# An antibody Fv against a YlxR domain protein

The target is a YlxR domain-containing protein, or possibly one domain of it, from an unclassified Candidatus Arthromitus. Its site is made mostly of helices and their adjoining loops, with hydrophobic side chains set among basic ones.

Target sequence: MKAKGILIRKCIGCNERKNKNELIRICRTTSNSVEIDLTYKMEGRGAYICNNNLTCLNDSIKFNKISRALKVEIPSEIVTELQKRIDKF

Starting design: VH: QVQLQQSGPEVVKPGASVKMSCKASGYTSSISFDHWVRQKPGQGLDWIGYIVPGVDIGDYDEKFKGKATLTSDTSTSTAYMELSSLRSEDTAVYYCARLIIIGFSDPQEEYWGQGTLVTVSS VL: DIVMTQSPDSLAVSLGERVTMNCKSSQSLLERELNEYQLAWYQQKPGQSPKLLIYWASNRDSGVPDRFSGSGSGTDFTLTISSVQAEDVAVYYCQQNLRKDTFGGGTKLEIK

The predicted pose of the binder on its target:
């Protein structure tokens, strides 16, 4: 049970707790760049959104939740890449 | 500073379509939201929908789904709205508004166009 | 869909008077993660485009005079003008943006 709890994160879009493999991690690195973290292991502040639900992305953008969670402005290129990844699911 | 210039007035017959534009002057690389709002003569504000330029993200009020189509051209910083199957009750001023996210805090900066009058008459 | 109801439909007051107008939503406007009410107030002067006055129920937009204040929570919100000036003649709209966007019907402010 504890190992499953370690794999659980909250989607900032819908506020539901999910396994990491249901989520995309967005990371503000130690150099203050914003990247999509496919490894879940990059150093830096992270935020998670559902990898299969554009509504979660749209809500996160509408209410500026990613930037607020990471305390950094999100480049539009990152939003475009997130959309592409979620669309392909 | 961002300024929004909307296309000129349109007079059309019932059943026609119109495509109006909203051009932003001034530079921005921030994420923005292009909203459209209808105001019929002597009436209040009625939200149509929004899109995010450069990505396929947006939403519409249910009554405008199938009626309004929102697009943008990021290379010219221009938003567009196309209204189809126009009827006399579609006669209104149509506003564009651009909401720009600054940094990581809210609030965003908000700019409005001057409105485009569309008149639908027989 | 969230329904926004404003009252009164119109007000006529003397210069310098305090004005209060109300906005009620059919459901709570609280965004749970942000803990912010998704309620804005707009001013539209005759012949002009709308202008944002208040966001998140109580925050004044940049450049808005401090005689304008917003308050409220849940489903009930209020715009107050502490001392009405001649340039405040306008229609005032509340707007929710929690689910899509919805404007209230407006409150028209006139000077006696």
């Amino acid at each position: 049970m504890k190992a499953k709890g370690i794999l659980i994160r909250k989607c900032i879009g819908c506020n539901e707790r999910k396994n990491k493999n249901e989520l995309i991690r967005i990371c503000r690195t130690t150099s203050n760049s914003v990247e999509i973290d496919l490894t879940y292991k990059m150093e830096g502040r992270g935020a998670y959104i559902c990898n299969n639900n554009l509504t979660c992305l749209n809500d996160s953008i509408k209410f500026n939740k990613i930037s607020r969670a990471l305390k950094v402005e999100i480049p539009s290129e990152i939003v475009t890449e997130l959309q592409k990844r979620i669309d392909k699911f | 500073q961002v300024q929004l210039q909307q296309s000129g007035p349109e007079v059309v017959k019932p059943g026609a379509s119109v495509k109006m534009s909203c051009k932003a002057s001034g530079y921005t690389s921030s994420i923005s939201f292009d909203h459209w709002v209808r105001q019929k003569p002597g009436q209040g504000l009625d939200w149509i929908g929004y899109i995010v330029p450069g990505v396929d993200i947006g939403d519409y009020d249910e009554k405008f789904k199938g009626k309004a189509t929102l697009t943008s051209d990021t290379s010219t910083s221009t938003a567009y709205m196309e209204l189809s199957s126009l009827r006399s009750e579609d006669t209104a001023v149509y506003y564009c508004a651009r909401l720009i996210i600054i940094g990581f805090s809210d609030p965003q900066e908000e700019y409005w166009g001057q409105g485009t009058l569309v008149t639908v008459s027989s | 869909d969230i329904v926004m109801t404003q009252s009164p439909d119109s007000l006529a007051v003397s210069l310098g008077e305090r004005v209060t107008m109300n906005c009620k939503s059919s459901q709570s406007l609280l965004e749970r993660e942000l803990n912010e009410y998704q309620l804005a107030w707009y001013q539209q002067k005759p012949g002009q485009s709308p202008k944002l006055l208040i966001y998140w129920a109580s925050n004044r937009d940049s450049g808005v005079p401090d005689r304008f204040s917003g308050s409220g929570s849940g489903t009930d919100f209020t715009l107050t003008i502490s001392s009405v000036q001649a340039e405040d003649v306008a229609v005032y709209y509340c707007q929710q943006n929690l689910r899509k966007d919805t404007f209230g019907g407006g409150t028209k402010l006139e000077i006696k």

Residues are numbered sequentially along each chain, not by an antibody scheme. All structures and binding outcomes here come from computation rather than measurement.

At the start, the heavy-chain loops meet target residues including Ile61, Asn64, Glu73 and Val79, while the light-chain loops gather around target Lys62, Phe63 and Lys65. Each mutant is made from the running best, initially the starting design, and compared with it.

## The heavy-chain loops around target Glu73

What does heavy-chain G103A do in CDR-H3?

Prediction: It is predicted to weaken binding. The glycine only grazes target Asn64, Ser67 and Glu73, and with alanine the complex cannot be modelled reliably. The loop may need glycine's small size or flexibility.

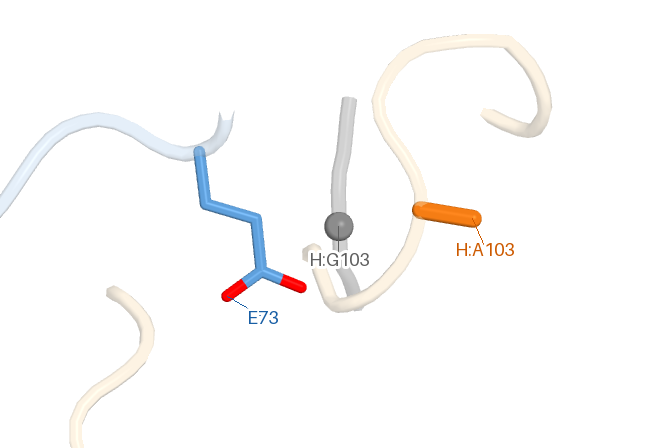
Heavy-chain G103A beside target Glu73, with the old side chain gray, the new one orange and target residues blue. These views use one predicted model apiece and draw its polar contacts as dashes; the discussion ignores those that don't recur across predictions.

How does heavy-chain I31P fare in CDR-H1?

Prediction: Predicted affinity falls. The isoleucine rests against target Ser76, whereas the mutant has no dependable placement. Proline restricts the backbone and lacks an amide hydrogen, so it may distort the loop.

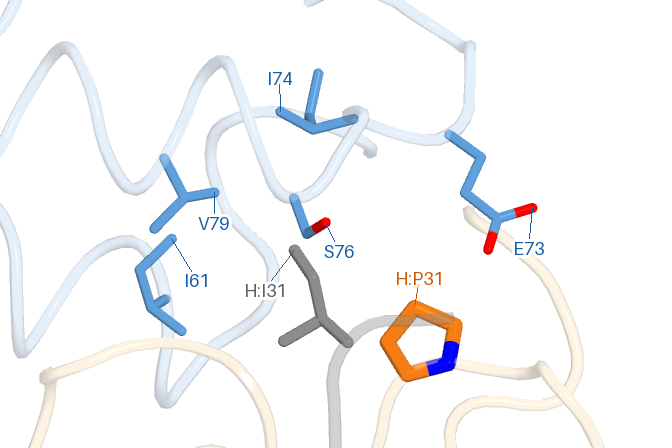
Heavy-chain I31P with target Ile61, Glu73, Ile74, Ser76 and Val79.

What about the pair heavy-chain G103A + F104Y?

Prediction: Predicted binding is about the same, and the starting design stays. Ala103 makes only faint contact. Tyr104 keeps the phenylalanine's packing with target Ser67 and Lys71 but exchanges Val72 for Arg68, which also gains a salt bridge to light-chain Glu36. Since G103A alone is unfavorable, the tyrosine seems to offset its cost.

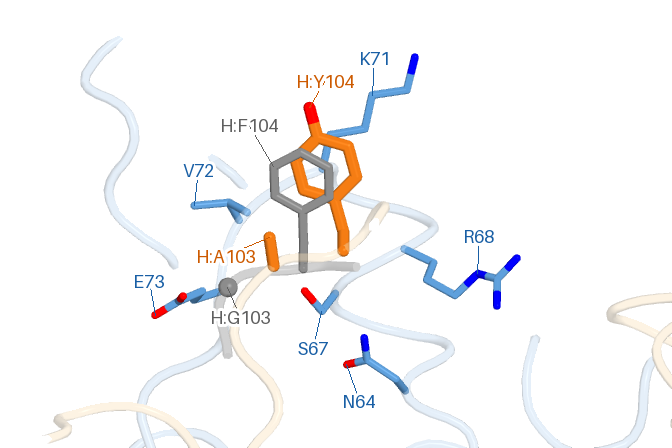
Heavy-chain G103A + F104Y with target Asn64, Ser67, Arg68, Lys71, Val72 and Glu73.

Does the added methyl group of heavy-chain S30T matter in CDR-H1?

Prediction: Predicted affinity is essentially unchanged, and the replacement is not kept. The serine's hydrogen bond to target Glu73 gives way to a glancing contact, which suggests that this bond contributes little.

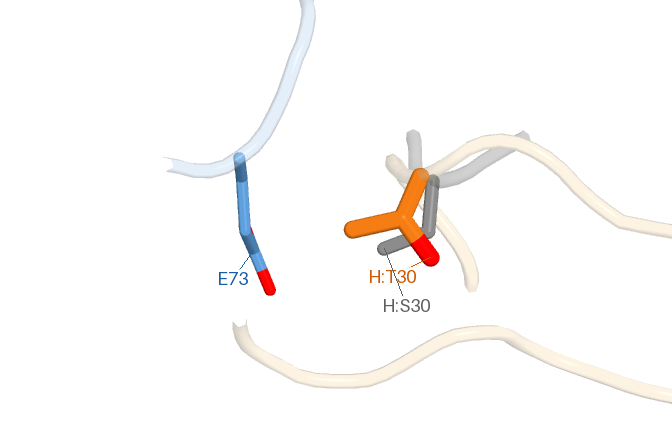
Heavy-chain S30T beside target Glu73.

What follows from making CDR-H3 more polar with heavy-chain I101Q + I102S?

Prediction: The pair is predicted to strengthen binding, and this mutant becomes the running best. Gln101 lies against target Asn64 as the isoleucine does, and Ser102 brushes target Glu73, where Ile102 has no steady contact. Heavy-chain Gly103 gains a backbone hydrogen bond to target Glu73, heavy-chain Val55 meets target Gln83, and light-chain Glu36 forms a salt bridge with target Arg68. Polar side chains may settle the loop against these polar neighbors, but neither replacement can be credited alone.

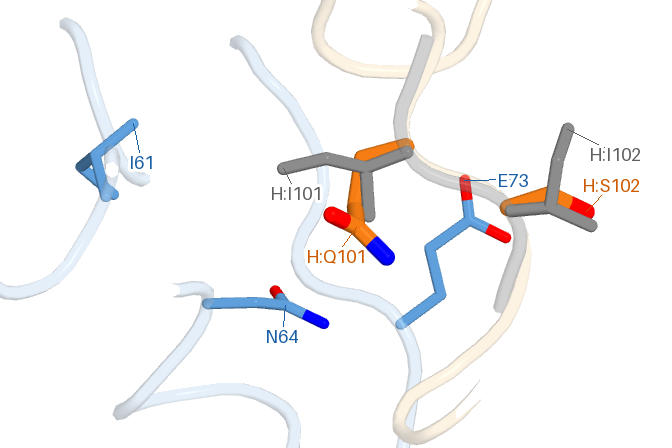
Heavy-chain I101Q + I102S with target Ile61, Asn64 and Glu73.

On this background, what comes of heavy-chain I31P + G103A?

Prediction: Predicted binding is much weaker. In the running best, Ile31 nestles against target Ile74, Ser76 and Val79, and the Gly103 backbone bonds to target Glu73. The mutant cannot be placed with confidence, perhaps because two contacting loops are constrained at once.

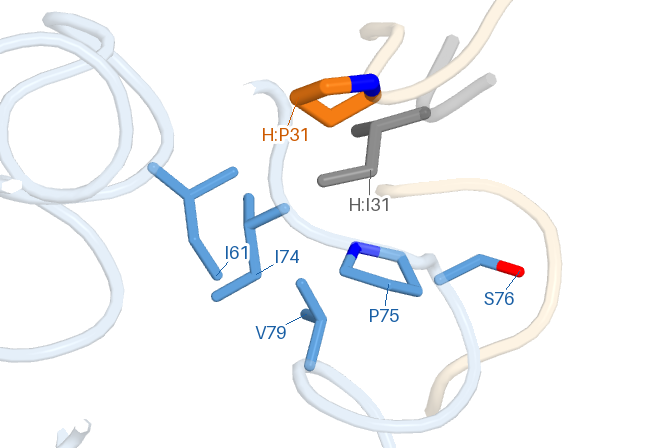
Heavy-chain I31P with target Ile61, Ile74, Pro75, Ser76 and Val79.

## Both chains along the target's helices

What happens when light-chain R99Y + K100L removes two positive charges from CDR-L3?

Prediction: Predicted affinity falls. Position 99 still skims target Lys62, position 100 keeps its backbone hydrogen bond to it, and light-chain Asp101 gains a salt bridge there. These local contacts do not explain the result. It may reflect more distant losses, as heavy-chain Ile31 and Val55 part from target Val79 and Gln83, respectively.

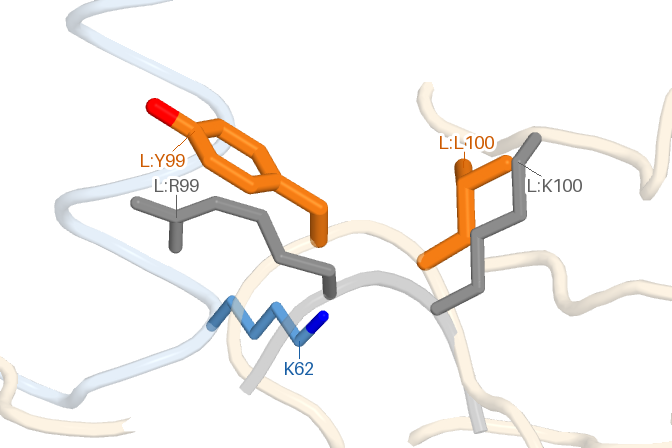
Light-chain R99Y + K100L beside target Lys62.

How does the running best respond to heavy-chain I31P by itself?

Prediction: This replacement is predicted to weaken binding greatly. Isoleucine's packing against target Ile74, Ser76 and Val79 gives way to an uncertain complex. Proline is therefore enough for a large predicted loss even with heavy-chain Gly103 intact.

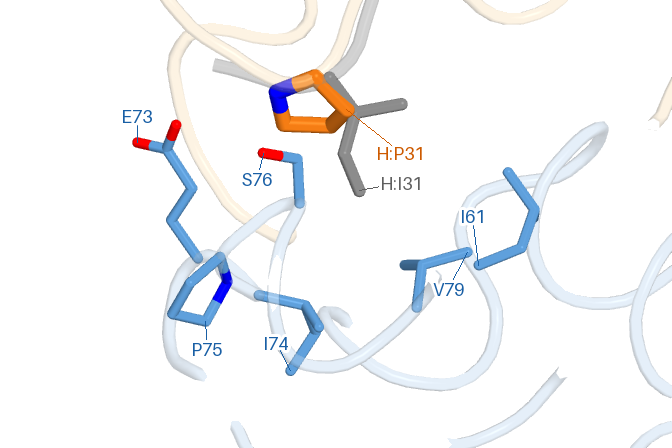
Heavy-chain I31P laid onto the earlier design's pose, with target Ile61, Glu73, Ile74, Pro75, Ser76 and Val79.

What does a small polar side chain bring in heavy-chain G103S?

Prediction: Predicted binding is weaker. The backbone hydrogen bond to target Glu73 disappears, and serine only grazes that residue and Asn64. Heavy-chain packing on target Val79 and Gln83 is also lost, so a side chain here may shift how the heavy chain sits.

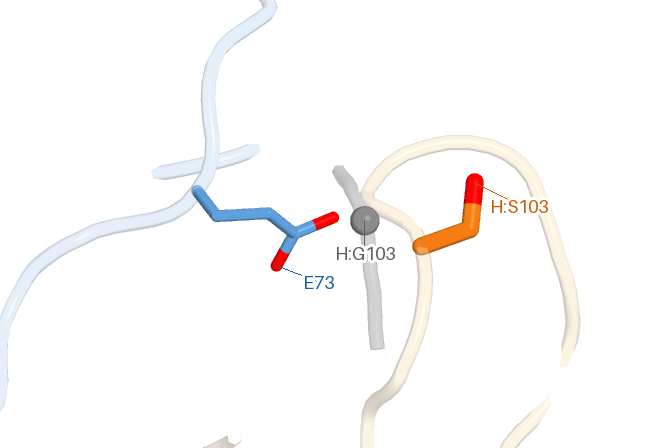
Heavy-chain G103S beside target Glu73.

What is the effect of an acid in CDR-L1, through light-chain L34D?

Prediction: Predicted affinity falls sharply. Leucine leans on target Phe63 and Arg68, while aspartate yields no trustworthy arrangement. Although an acid might pair with arginine, the position seems to need a nonpolar surface against the aromatic ring.

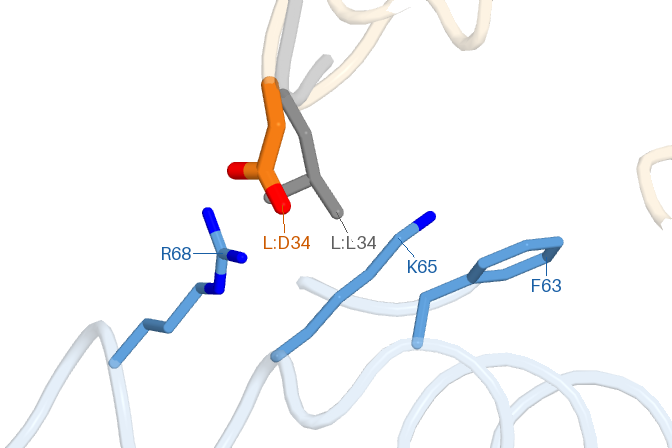
Light-chain L34D laid onto the earlier design's pose, with target Phe63, Lys65 and Arg68.

Where does heavy-chain G54D, in CDR-H2, take the design?

Prediction: It is predicted to weaken binding. Glycine's backbone hydrogen bond to target Thr80 fades to a slight touch. Light-chain Glu33 trades packing on target Asn15 for a salt bridge to Lys10. Target Arg68 loses its bridge to light-chain Glu36 but gains a backbone hydrogen bond with heavy-chain Phe104. Aspartate may disturb a loop shape that glycine allows.

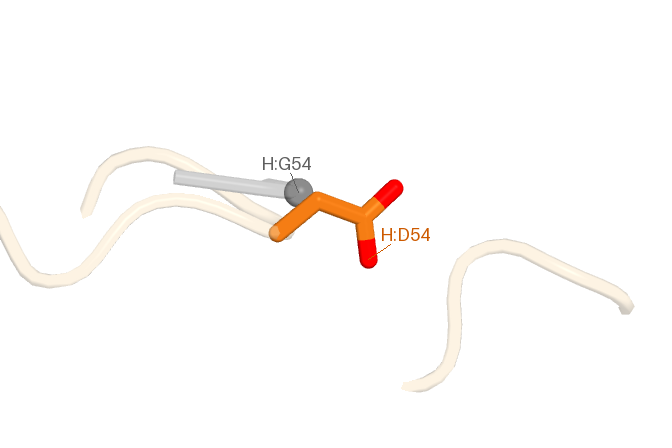
Heavy-chain G54D, with no target residue close enough to be drawn.

What results from heavy-chain I31K + Q101I, which adds a charge and restores a starting residue?

Prediction: Predicted binding is weaker. Lys31 leaves target Ile74, Ser76 and Val79 and just reaches Asn64, against which position 101 still packs. The light chain gains salt bridges to target Asp59 and Lys62, but the heavy chain loses contacts with target Asn58, Glu73 and Gln83. Lysine probably suits the largely nonpolar patch poorly, though the two replacements are not separated.

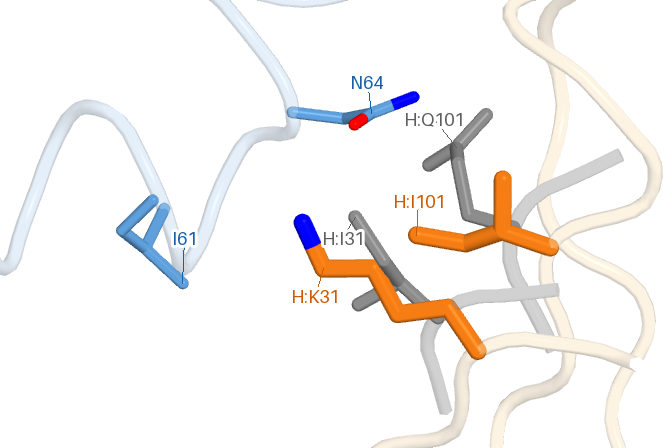
Heavy-chain I31K + Q101I with target Ile61 and Asn64, the old binder laid onto the new pose.

How does the longer side chain of heavy-chain G103Q perform?

Prediction: Predicted affinity falls. Like serine, glutamine gives up the backbone bond to target Glu73, along with heavy-chain packing on target Val79 and Gln83. The light chain gains contacts with target Lys62 and Lys65 but loses a hydrogen bond to Asn15. Backbone geometry appears to matter more here than side-chain reach.

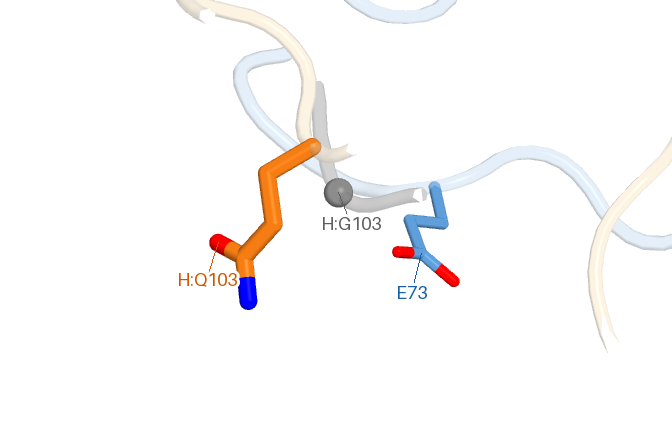
Heavy-chain G103Q beside target Glu73.

What if heavy-chain F33H + F104E makes a position polar in both CDR-H1 and CDR-H3?

Prediction: Predicted binding is far weaker. Phe33 covers target Ile61 and Lys62, and Phe104 lies across target Ser67, Lys71 and Val72. Without them, no reliable complex emerges. Lost hydrophobic packing is a likely cause, but each replacement's share is unknown.

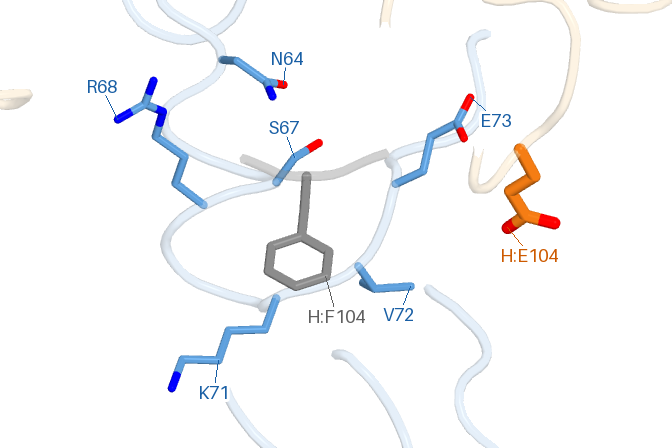
Heavy-chain F104E laid onto the earlier design's pose, with target Asn64, Ser67, Arg68, Lys71, Val72 and Glu73.

## The light-chain loops at target Lys62 and Lys65

What does removing an acid from CDR-L1 with light-chain E33S do?

Prediction: Predicted affinity rises, making this mutant the running best. Serine keeps the glutamate's packing against target Asn15 but hydrogen-bonds to target Lys65 instead of Asn15. The short side chain may fit better between them, and the gain comes despite lost heavy-chain packing on target Leu57, Val79 and Gln83.

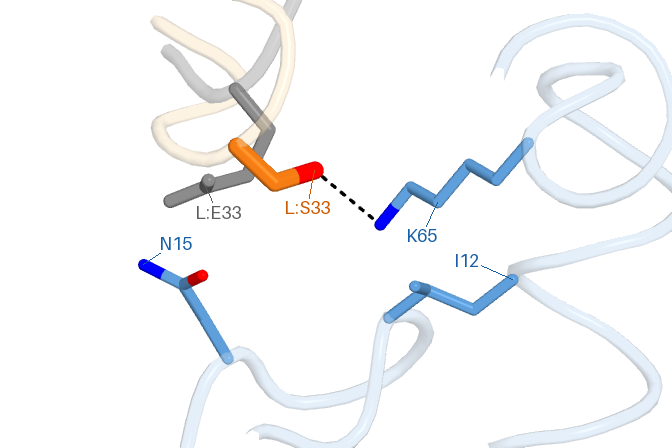
Light-chain E33S with target Ile12, Asn15 and Lys65.

What about light-chain N97D in CDR-L3, which keeps the shape and changes the charge?

Prediction: Predicted affinity falls steeply. The backbone hydrogen bond to target Lys62 survives, and the only contact lost is between light-chain Leu34 and target Lys65. That hardly explains so large an effect, though a poorly solvated charge is one possibility.

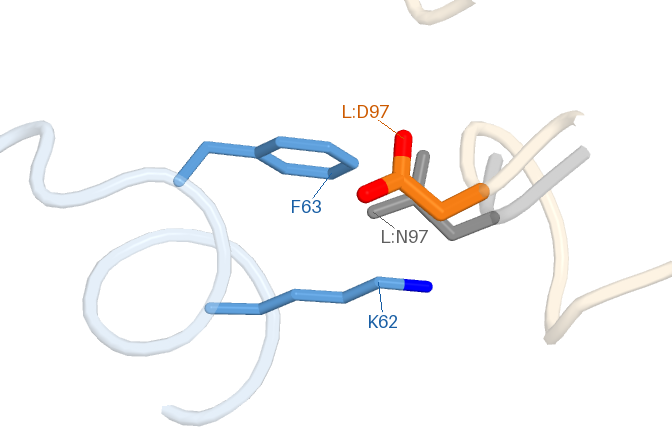
Light-chain N97D with target Lys62 and Phe63.

How does light-chain S33H + L98I, spanning CDR-L1 and CDR-L3, compare?

Prediction: The pair is predicted to weaken binding. Histidine rests against target Ile12 and Lys65, giving up serine's hydrogen bond to Lys65 and its contact with Asn15. Position 98 skims target Lys62 and Phe63 either way. The visible change is mainly at position 33, but neither replacement is tested alone.

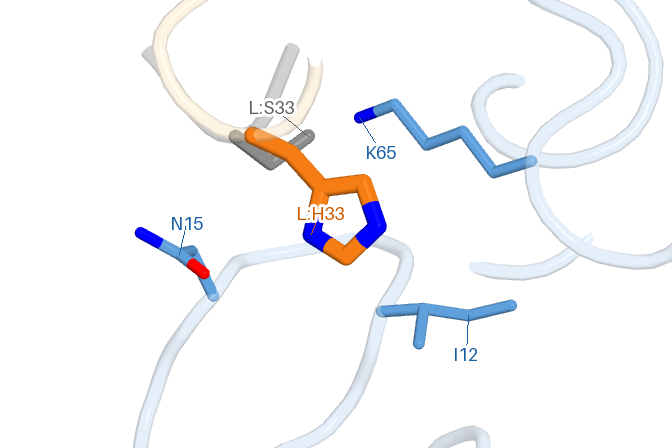
Light-chain S33H with target Ile12, Asn15 and Lys65.

## CDR-H2 and the wider interface

What happens when heavy-chain G58I puts a branched side chain into CDR-H2?

Prediction: Predicted binding is stronger, and the replacement is kept. Neither glycine nor isoleucine touches the target steadily, so contacts do not explain the gain. Isoleucine might stabilize the loop carrying heavy-chain Val55, Asp56 and Ile57.

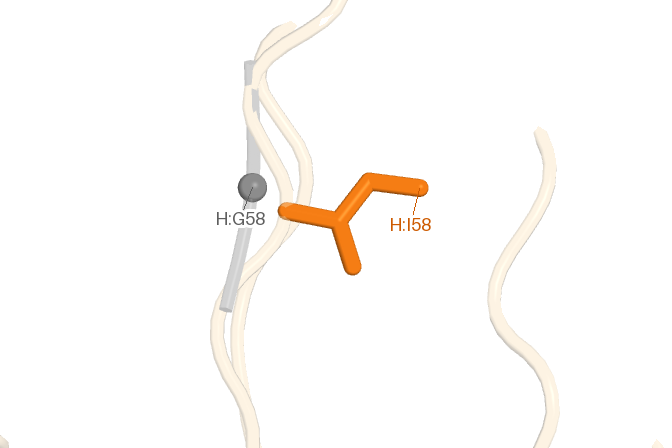
Heavy-chain G58I, with no target residue close enough to be drawn.

This mutant is the best overall. It carries heavy-chain G58I + I101Q + I102S and light-chain E33S, its interface is modelled with confidence, and its predicted binding is far stronger than that of the starting design.

Final design: VH: QVQLQQSGPEVVKPGASVKMSCKASGYTSSISFDHWVRQKPGQGLDWIGYIVPGVDIIDYDEKFKGKATLTSDTSTSTAYMELSSLRSEDTAVYYCARLIQSGFSDPQEEYWGQGTLVTVSS VL: DIVMTQSPDSLAVSLGERVTMNCKSSQSLLERSLNEYQLAWYQQKPGQSPKLLIYWASNRDSGVPDRFSGSGSGTDFTLTISSVQAEDVAVYYCQQNLRKDTFGGGTKLEIK

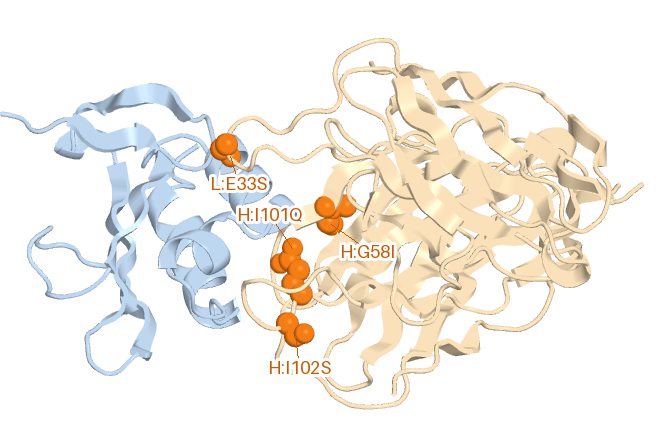
The whole final complex, with the target pale blue, the binder pale orange and side chains that differ from the start as orange spheres.

## What the site wants from a binder

The predictions favor hydrophobic anchors despite the site's many charges. In the final design, heavy-chain Phe33 meets target Ile61 and Lys62, heavy-chain Ile31 meets target Ser76, and light-chain Leu34 meets target Phe63, Lys65 and Arg68. Heavy-chain position 104 suits an aromatic ring against target Ser67 and Lys71.

Around these anchors, they favor neutral hydrogen-bonding partners. Heavy-chain Gly103 bonds through its backbone to target Glu73, and heavy-chain Gln101, introduced with Ser102, packs against target Asn64 and bonds to the backbone of target Ile61. Light-chain Ser33 reaches target Lys65, while the backbones of light-chain Asn97 and Lys100 hold target Lys62. Isoleucine is preferred to glycine at heavy-chain position 58, without steady contact.

Acids fit in particular places, with light-chain Glu31 and Glu36 pairing with target Lys65 and Arg68. The predictions disfavor aspartate at light-chain positions 34 and 97 and at heavy-chain position 54. They also argue against proline at heavy-chain position 31, replacing heavy-chain Gly103 on its own, and making both phenylalanine anchors polar together.